# A nanobody against a DUF5655 protein

The target is a DUF5655 domain-containing protein from the bacterial family Marinifilaceae. The site is a set of strands and adjoining loops that mix hydrophobic and charged side chains.

Target sequence: MPWTCPNCKRILPGPNQYHSCYITDKETHIKKMGDHVIDTFTLLEEYVNTFENIEILYLKTCIQFKIGANFLSVYPKKDRLVLEYQLHQEEDVFPVIFCKRISKNRVLHRLVIAEPDDFDEQIKDWIKAAYWTVRKK

Starting nanobody (VHH): EVQLQESGGGLVQAGGSLRLSCAASGRTFSIFAMGWFRQAPGKEREFVAEIYLKRNLTYYADSVKGRFTISRDNAKNTVYLQMNSLKPEDTAVYYCAAEYSWDPDDSYWGQGTQVTVSS

Folding the sequences together gives this model.
């Protein structure tokens, strides 16, 4: 069963899964990214910052965007970003590379983007849907 | 929990080809991506190629595009790196990596296989 770490809120395969909950900063993540990835992340960040009541948490391993709860995790790499988010239903279409139901009302999704042109309206729509999926009334 | 075994490295003349293999064993149902990284002496480990298993989406470092091809066989537990038009600059230890399906930050690594390209 998937398990949400009570400290860092990452979704992991179980409570004994080794992981780091260490908090860091934006600059540490930027240093890992190549220039085209930085540009892509900048567009993503600008879009998400238009949402209400956003908190950003920089973990050693990922960047979490939150509205109380985490609705989008970004795992930066030198040449790409892995986006992870939850929706109420499965949306298993290109470019989604991972779908897994984690509860009755939640399906975890992952996709990969690498360049600014990859960050299109479909991905924006999914991120917004994830925000509303997680947002409490 | 996942073990990775590389093979296929060796010595080859510039312009030649090699095919690397990486076999995964253990809890392999948990892998969502597999790929190749390389490290030359005195340099940082660098990305070469990756395949996301759900849709067979592939990504390549600019330095190898058009020359290298990542693929997998029908068993889905083995990936291949076909390296064509090899250059001395491709000389490195090549590492297989697998990304775990529940933790995209954490990877399993093989022990590496040496590729040496002579002039």
């Amino acid at each position: 069963m998937p398990w949400t770490c009570p400290n860092c809120k990452r979704i992991l395969p179980g409570p004994n899964q080794y992981h780091s909950c260490y908090i860091t900063d934006k600059e540490t993540h930027i240093k890992k990214m190549g220039d085209h990835v930085i540009d892509t992340f900048t567009l993503l960040e600008e879009y998400v910052n238009t949402f209400e009541n956003i908190e950003i948490l920089y973990l050693k391993t990922c960047i979490q965007f939150k509205i109380g709860a985490n609705f989008l995790s970004v795992y930066p790499k030198k040449d790409r970003l892995v986006l992870e988010y939850q929706l109420h239903q499965e949306e298993d279409v290109f470019p989604v590379i991972f779908c897994k139901r984690i509860s009755k009302n939640r399906v975890l999704h992952r996709l990969v983007i690498a360049e600014p042109d990859d960050f299109d309206e479909q991905i924006k729509d999914w991120i917004k849907a994830a925000y509303w999926t997680v947002r409490k009334k | 929990e996942v073990q990775l075994q590389e093979s296929g490295g060796g010595l080859v003349q510039a312009g030649g080809s090699l095919r690397l293999s990486c076999a995964a064993s253990g809890r392999t149902f948990s892998i969502f991506a597999m790929g190749w990284f390389r490290q030359a002496p005195g340099k940082e480990r660098e990305f070469v190629a990756e395949i996301y298993l759900k849709r067979n989406l592939t990504y390549y470092a600019d330095s190898v595009k058009g020359r290298f091809t990542i693929s997998r066989d029908n068993a889905k537990n083995t990936v291949y790196l076909q390296m064509n038009s090899l250059k001395p600059e491709d000389t490195a230890v090549y590492y297989c990596a697998a990304e775990y399906s529940w933790d995209p930050d954490d990877s399993y690594w093989g022990q590496g296989t040496q590729v040496t390209v002579s002039s």

Residues are numbered sequentially along each chain, not by an antibody scheme. The target's strands present Tyr75, Val82, Ile97, Phe98 and Val112 among the basic Lys77, Arg80 and Arg110, while a loop runs from Asp92 to Val96. All structures here are predicted, and every verdict on binding is computed from them rather than measured. Each step mutates the parent, the best design so far.

## CDR3 beside target Thr61 and Tyr75

Step 1 introduces D105S, and the result is a predicted improvement in binding. Binder Ser105 rests against target Thr61 as the aspartate did, while Phe32 in CDR1 gains packing on target Phe98 and Arg110. A small, neutral side chain may let the loops settle more closely. This design becomes the parent.

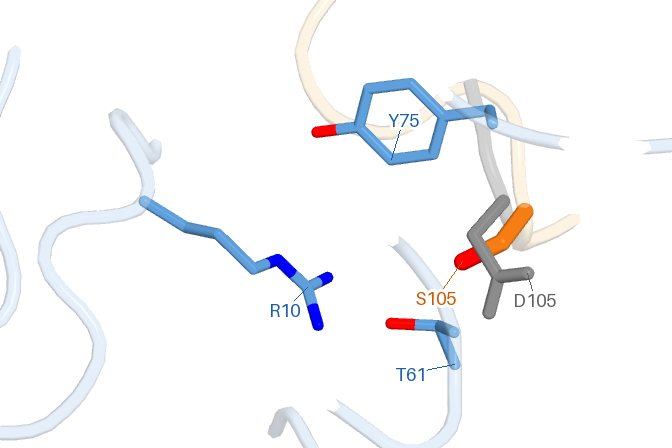
D105S near target Arg10, Thr61 and Tyr75, with the old side chain gray, the new one orange and target residues blue. Dashes in these pictures mark polar contacts in a single prediction; the description keeps to bonds found in a majority of the models.

With P104W, in step 2, the binder is predicted to grip the target less well. Binder Pro104 lies against target Tyr75, Val82 and Arg110, and its backbone hydrogen-bonds to Lys77. Tryptophan trades all this for contact with target Pro13, probably because it is too bulky for the proline's place. The parent stands.

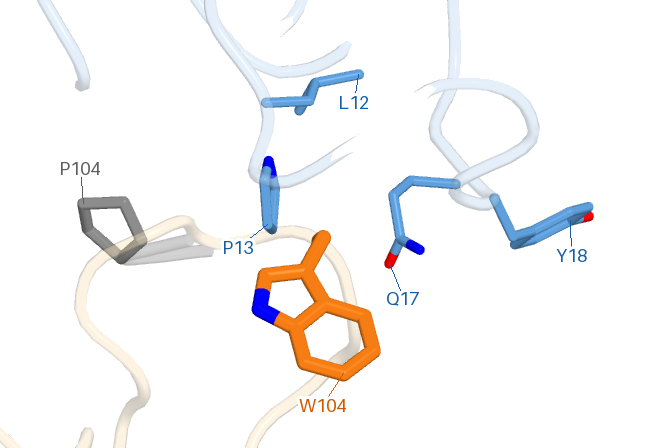
P104W near target Leu12, Pro13, Gln17 and Tyr18, with the parent laid onto the new pose.

Step 3 concerns D103S+P104I, which hurts predicted binding. Binder Ser103 loses the aspartate's salt bridge to target Arg10, and Ile104 keeps target Tyr75 and Arg110 but gives up Val82 and Lys77. The pair is dropped, and this step alone cannot divide the blame.

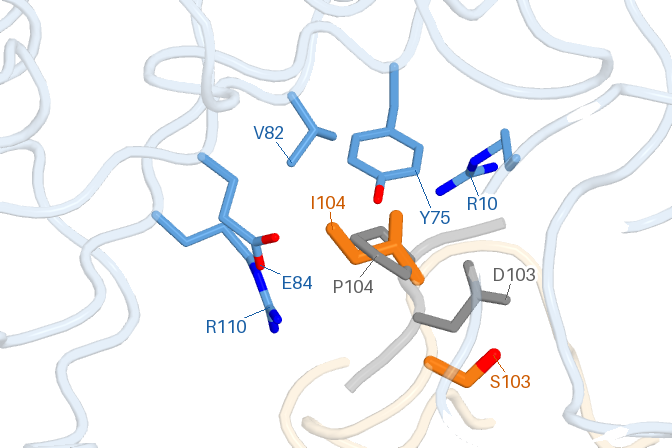
D103S+P104I with target Arg10, Tyr75, Val82 and Arg110.

In step 4, the D103S substitution alone reduces predicted affinity and is discarded. The bridge to target Arg10 again disappears, and binder Trp102 and Phe32 lose some packing. These wider losses suggest that the aspartate also helps to shape CDR3.

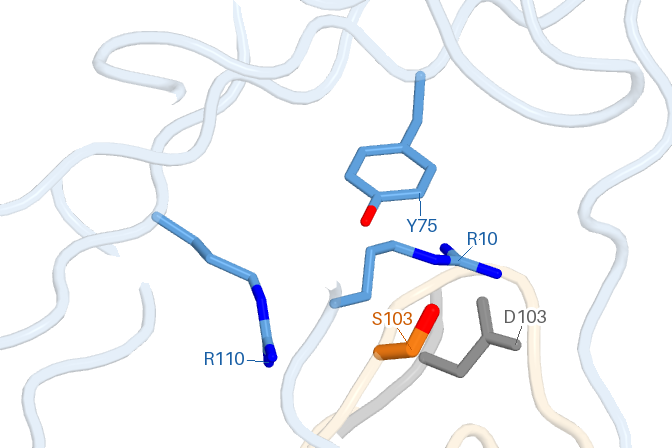
D103S with target Arg10, Tyr75 and Arg110.

## CDR2 and CDR3 across the site

Step 5 introduces R55Y+D103S, bringing a steep decline in predicted binding. In the parent, binder Arg55 forms a salt bridge with target Asp92 and hydrogen-bonds to the backbone of Asp92, Val93 and Val96, a network that tyrosine cannot reproduce. The variant cannot be placed reliably on the target and is rejected. Since D103S alone costs less, R55Y probably adds to the damage.

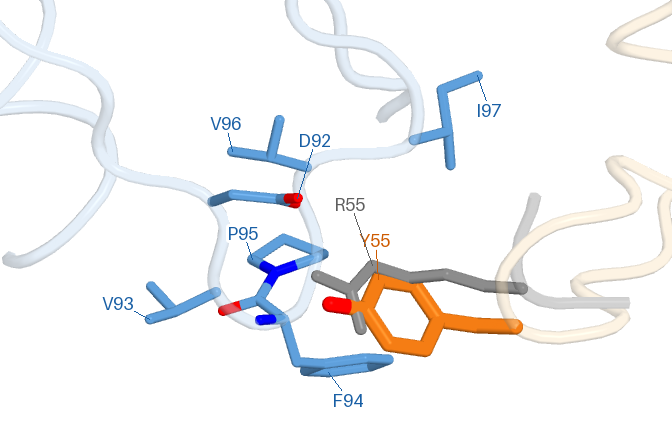
R55Y beside the target stretch from Asp92 to Ile97.

With Y52F, in step 6, the modelled grip is far weaker, and the parent is kept. Binder Tyr52 covers target Ile97 and Val112 and hydrogen-bonds to Arg80. Phenylalanine lacks only the hydroxyl, yet no trustworthy arrangement of the complex emerges, which points to that group as an anchor.

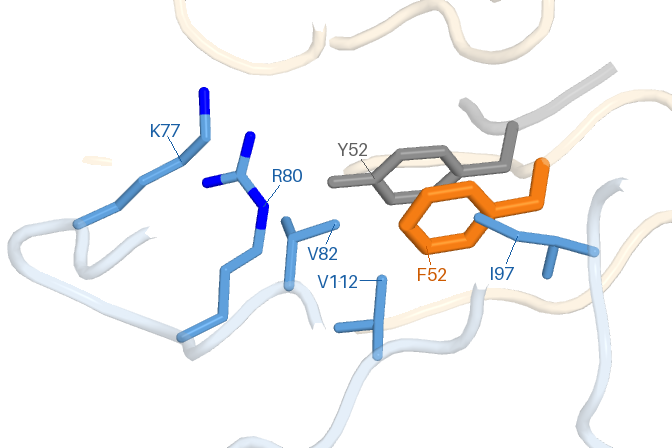
Y52F with target Arg80, Val82, Ile97 and Val112.

## Around target Lys77 and Arg80

Step 7 turns to S105E, which hurts predicted binding and is not retained. Binder Glu105 keeps target Thr61 and adds both packing on Tyr75 and a salt bridge to Lys77. However, binder Phe32 loses the contacts it gained in step 1. In this pose serine outperforms both acidic residues, perhaps because it permits that CDR1 packing.

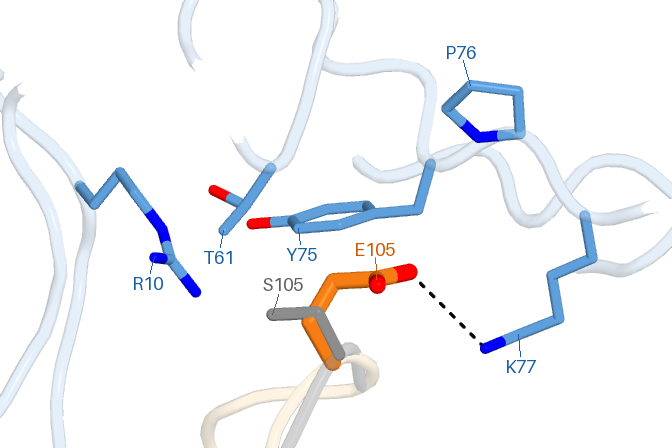
S105E with target Thr61, Tyr75 and Lys77.

The E50Q substitution of step 8 sharply reduces computed affinity. The salt bridge from binder Glu50 to target Arg80 becomes a hydrogen bond, and binder Trp102 loses part of its packing. Glutamine is nearly the same shape as glutamate, so the negative charge appears to be what matters. Glu50 stays.

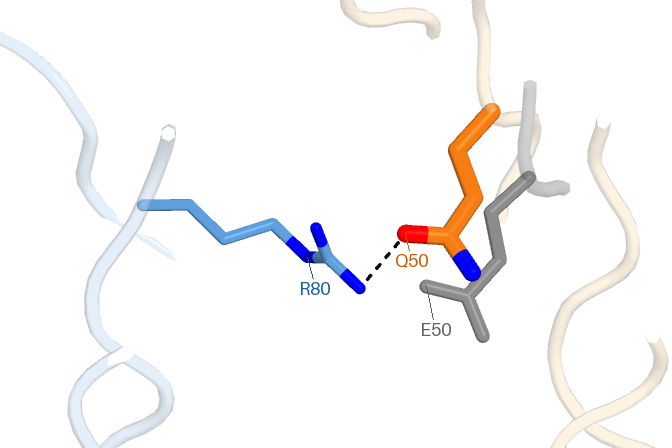
E50Q with target Arg80.

Step 9 introduces S101Y+P104F, and predicted binding declines. Binder Tyr101 keeps its backbone hydrogen bond to target Arg110 and reaches Phe98, which binder Phe32 no longer touches. Binder Phe104 retains the proline's packing partners but not its bond to target Lys77. The added rings seem to redistribute contact more than extend it, and neither is kept.

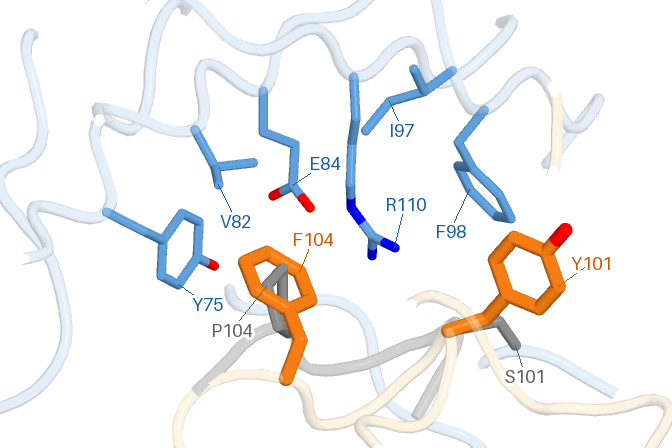
S101Y+P104F with target Tyr75, Val82, Phe98 and Arg110.

With Y59R+S105G, in step 10, the binder is expected to hold the target far less well. Binder Tyr59 lies on target Arg80 and Val112. Arginine there pairs with target Asp79, but it leaves Val112 and brings a positive charge close to Arg80. Binder Gly105 only grazes the surface, while Tyr52 loses its bond to target Arg80 and Lys54 its bridge to target Asp92. Charge repulsion is a plausible cause, though glycine's flexibility may contribute. The parent is unchanged.

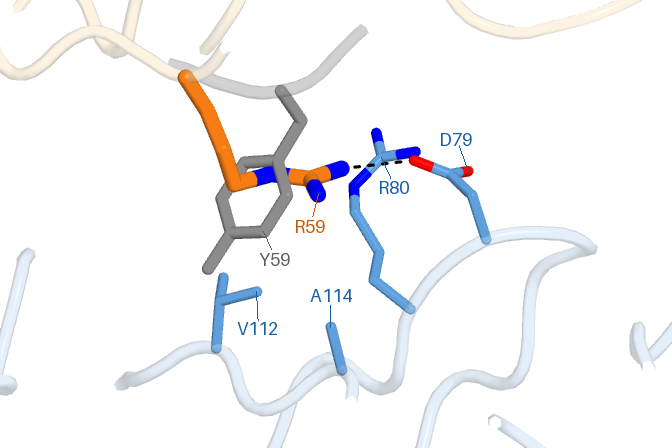
Y59R with target Asp79, Arg80 and Val112.

## CDR3 and the strand surface

Step 11 concerns W102M, which helps predicted binding. Binder Trp102 lies against target Pro2, Ile11, Leu12, Pro13, Lys100 and Ile102. With methionine the pose shifts, and the new side chain settles on target Tyr75, Val82 and Arg110, where binder Pro104 used to sit. Binder Glu99 loses its bridge to target Lys77, and Ser101 its backbone bond to target Arg110. A flexible, nonpolar chain apparently fits this patch well enough to outweigh those losses. The parent now carries W102M+D105S.

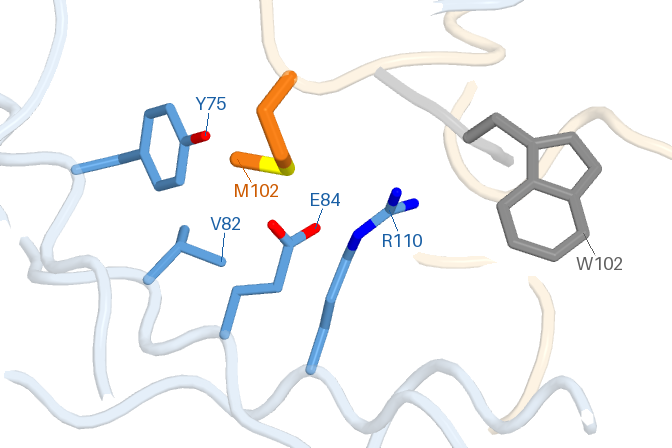
W102M near target Tyr75, Val82 and Arg110, with the previous parent laid onto the new pose.

In step 12, the Y52F substitution greatly reduces predicted affinity in this parent too, and is rejected. No dependable pose is found. The bond from binder Tyr52 to target Arg80 survived the shift in step 11 and seems just as necessary after it.

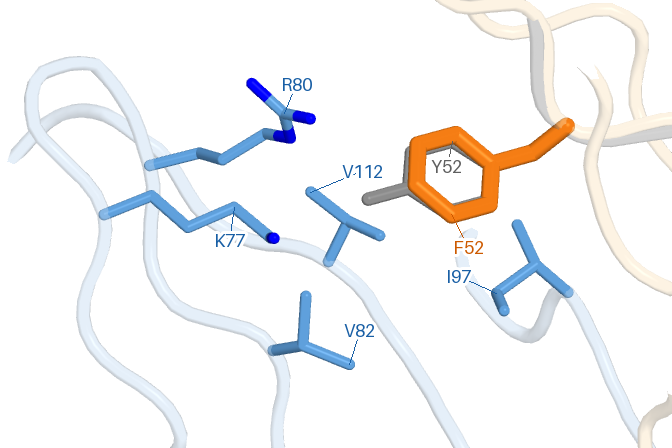
Y52F near target Arg80, Ile97 and Val112, with the variant laid onto the parent's pose.

Step 13 introduces D106S, and predicted binding falls steeply. Binder Asp106 merely brushes target Leu12, Gln17 and Tyr18, and serine brushes only Tyr18, so direct contacts do not explain the result. The pose shifts, however, and binder Met102 leaves target Tyr75 and Val82. The aspartate, which is retained, may support the conformation of CDR3.

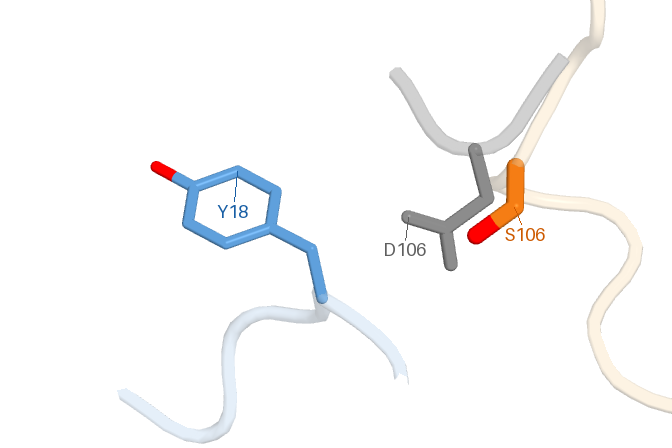
D106S near target Tyr18, with the parent laid onto the new pose.

With P104I+S105E, in step 14, the binder is predicted to grip the target better. In the parent, Pro104 and Ser105 only skim target Thr61 and Tyr18, respectively, and neither replacement makes a lasting contact. The contacts therefore do not explain the gain, and neither mutation can be credited alone. Both featured in unfavorable steps earlier, when these positions lay against the target, so their effect seems to depend on the pose. Both join the parent.

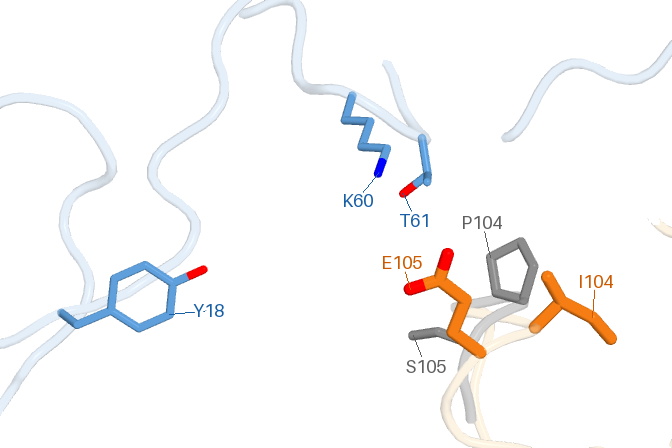
P104I+S105E with target Tyr18, Lys60 and Thr61.

## Target Arg80, the Asp92 loop and the CDR3 flank

Step 15 returns to Y52F, which badly hurts predicted binding and is discarded. This time there is a pose to inspect: binder Phe52 still covers target Ile97 and Val112 but has no hydrogen bond to Arg80. New packing by binder Phe47, Leu57 and Tyr100 does not compensate, which strengthens the case for the hydroxyl.

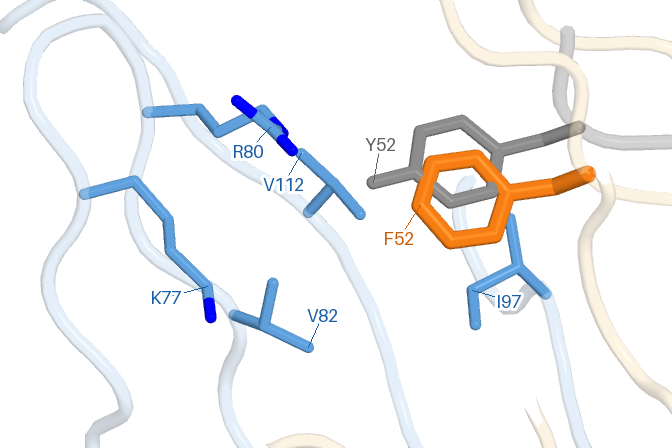
Y52F with target Lys77, Arg80, Ile97 and Val112.

The R55Y substitution, alone in step 16, greatly reduces modelled affinity. Binder Tyr55 lies on target Phe94 and Pro95 and bonds to the Phe94 backbone, but the arginine's backbone bonds and its bridge to target Asp92 are gone. The pose shifts, and binder Met102 loses target Tyr75. This target loop appears to favor a cation that can donate hydrogen bonds in several directions. Arg55 stays.

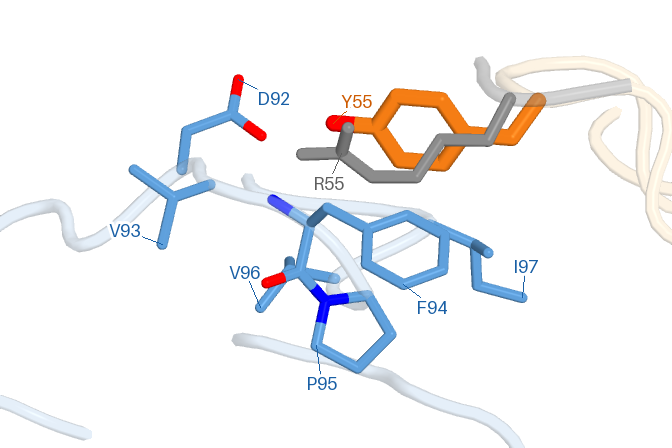
R55Y with target Asp92, Val93, Phe94, Pro95 and Val96.

Step 17 introduces D103S into the current parent, with a large decline in predicted binding. Binder Asp103 now has no persistent target contact, so a lost bridge to target Arg10 cannot be the cause. Serine scarcely reaches target Arg110, while binder Met102 comes away from target Tyr75 and Val82. As in step 4, a role in shaping CDR3 is the likely reading, and the aspartate is kept.

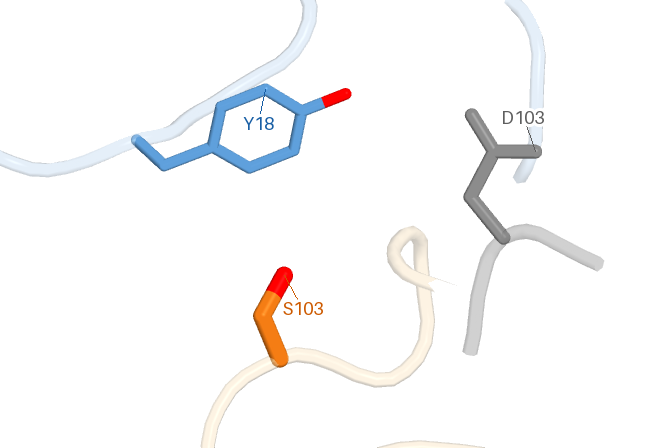
D103S near target Tyr18, with the parent laid onto the new pose.

With Y52F+R55Y, in step 18, the predicted grip is far weaker. The binder gives up both the hydroxyl that meets target Arg80 and the guanidinium that holds the Asp92 loop, and no credible pose results. Each mutation is damaging alone, and neither rescues the other. The parent stands.

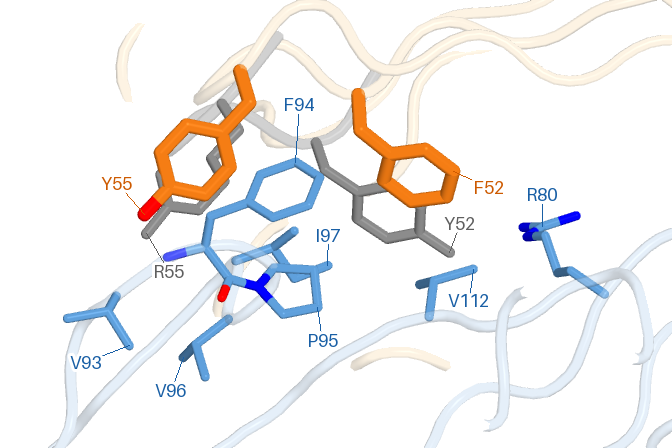
Y52F+R55Y with target Arg80, Phe94, Ile97 and Val112.

## The whole interface

The best design is that of step 14, which carries W102M+P104I+D105E relative to the start. It is predicted to bind far better than the starting nanobody, and its interface is modelled with confidence.

Final sequence: EVQLQESGGGLVQAGGSLRLSCAASGRTFSIFAMGWFRQAPGKEREFVAEIYLKRNLTYYADSVKGRFTISRDNAKNTVYLQMNSLKPEDTAVYYCAAEYSMDIEDSYWGQGTQVTVSS

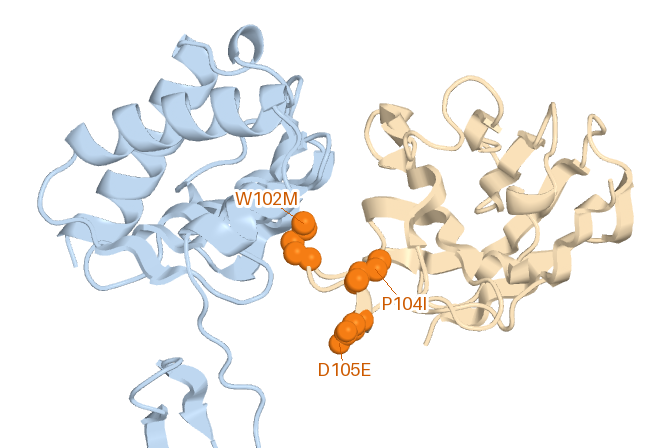
The final complex, with the target pale blue, the binder pale orange and side chains that differ from the start as orange spheres.

The predictions favor a binder that meets target Arg80 with both a negative charge, from Glu50, and a hydroxyl, from Tyr52, whose ring also covers target Ile97 and Val112. At the target's Asp92 loop they favor arginine at binder position 55, with Lys54 adding a neighboring salt bridge. On target Tyr75, Val82 and Arg110 they favor a flexible, nonpolar methionine at binder position 102. Binder Phe32, Leu57 and Tyr59 supply the surrounding packing, and Asp62 pairs with target Lys78, though none of these is tested alone.

The changes to avoid, by the same predictions, are removing the polar groups at binder positions 50, 52 and 55 and, less certainly, placing a positive charge beside target Arg80 or a large ring at position 104 while it faces the strands. Binder Asp103 and Asp106 are best kept despite making little contact, probably because they help CDR3 present Met102 to the target.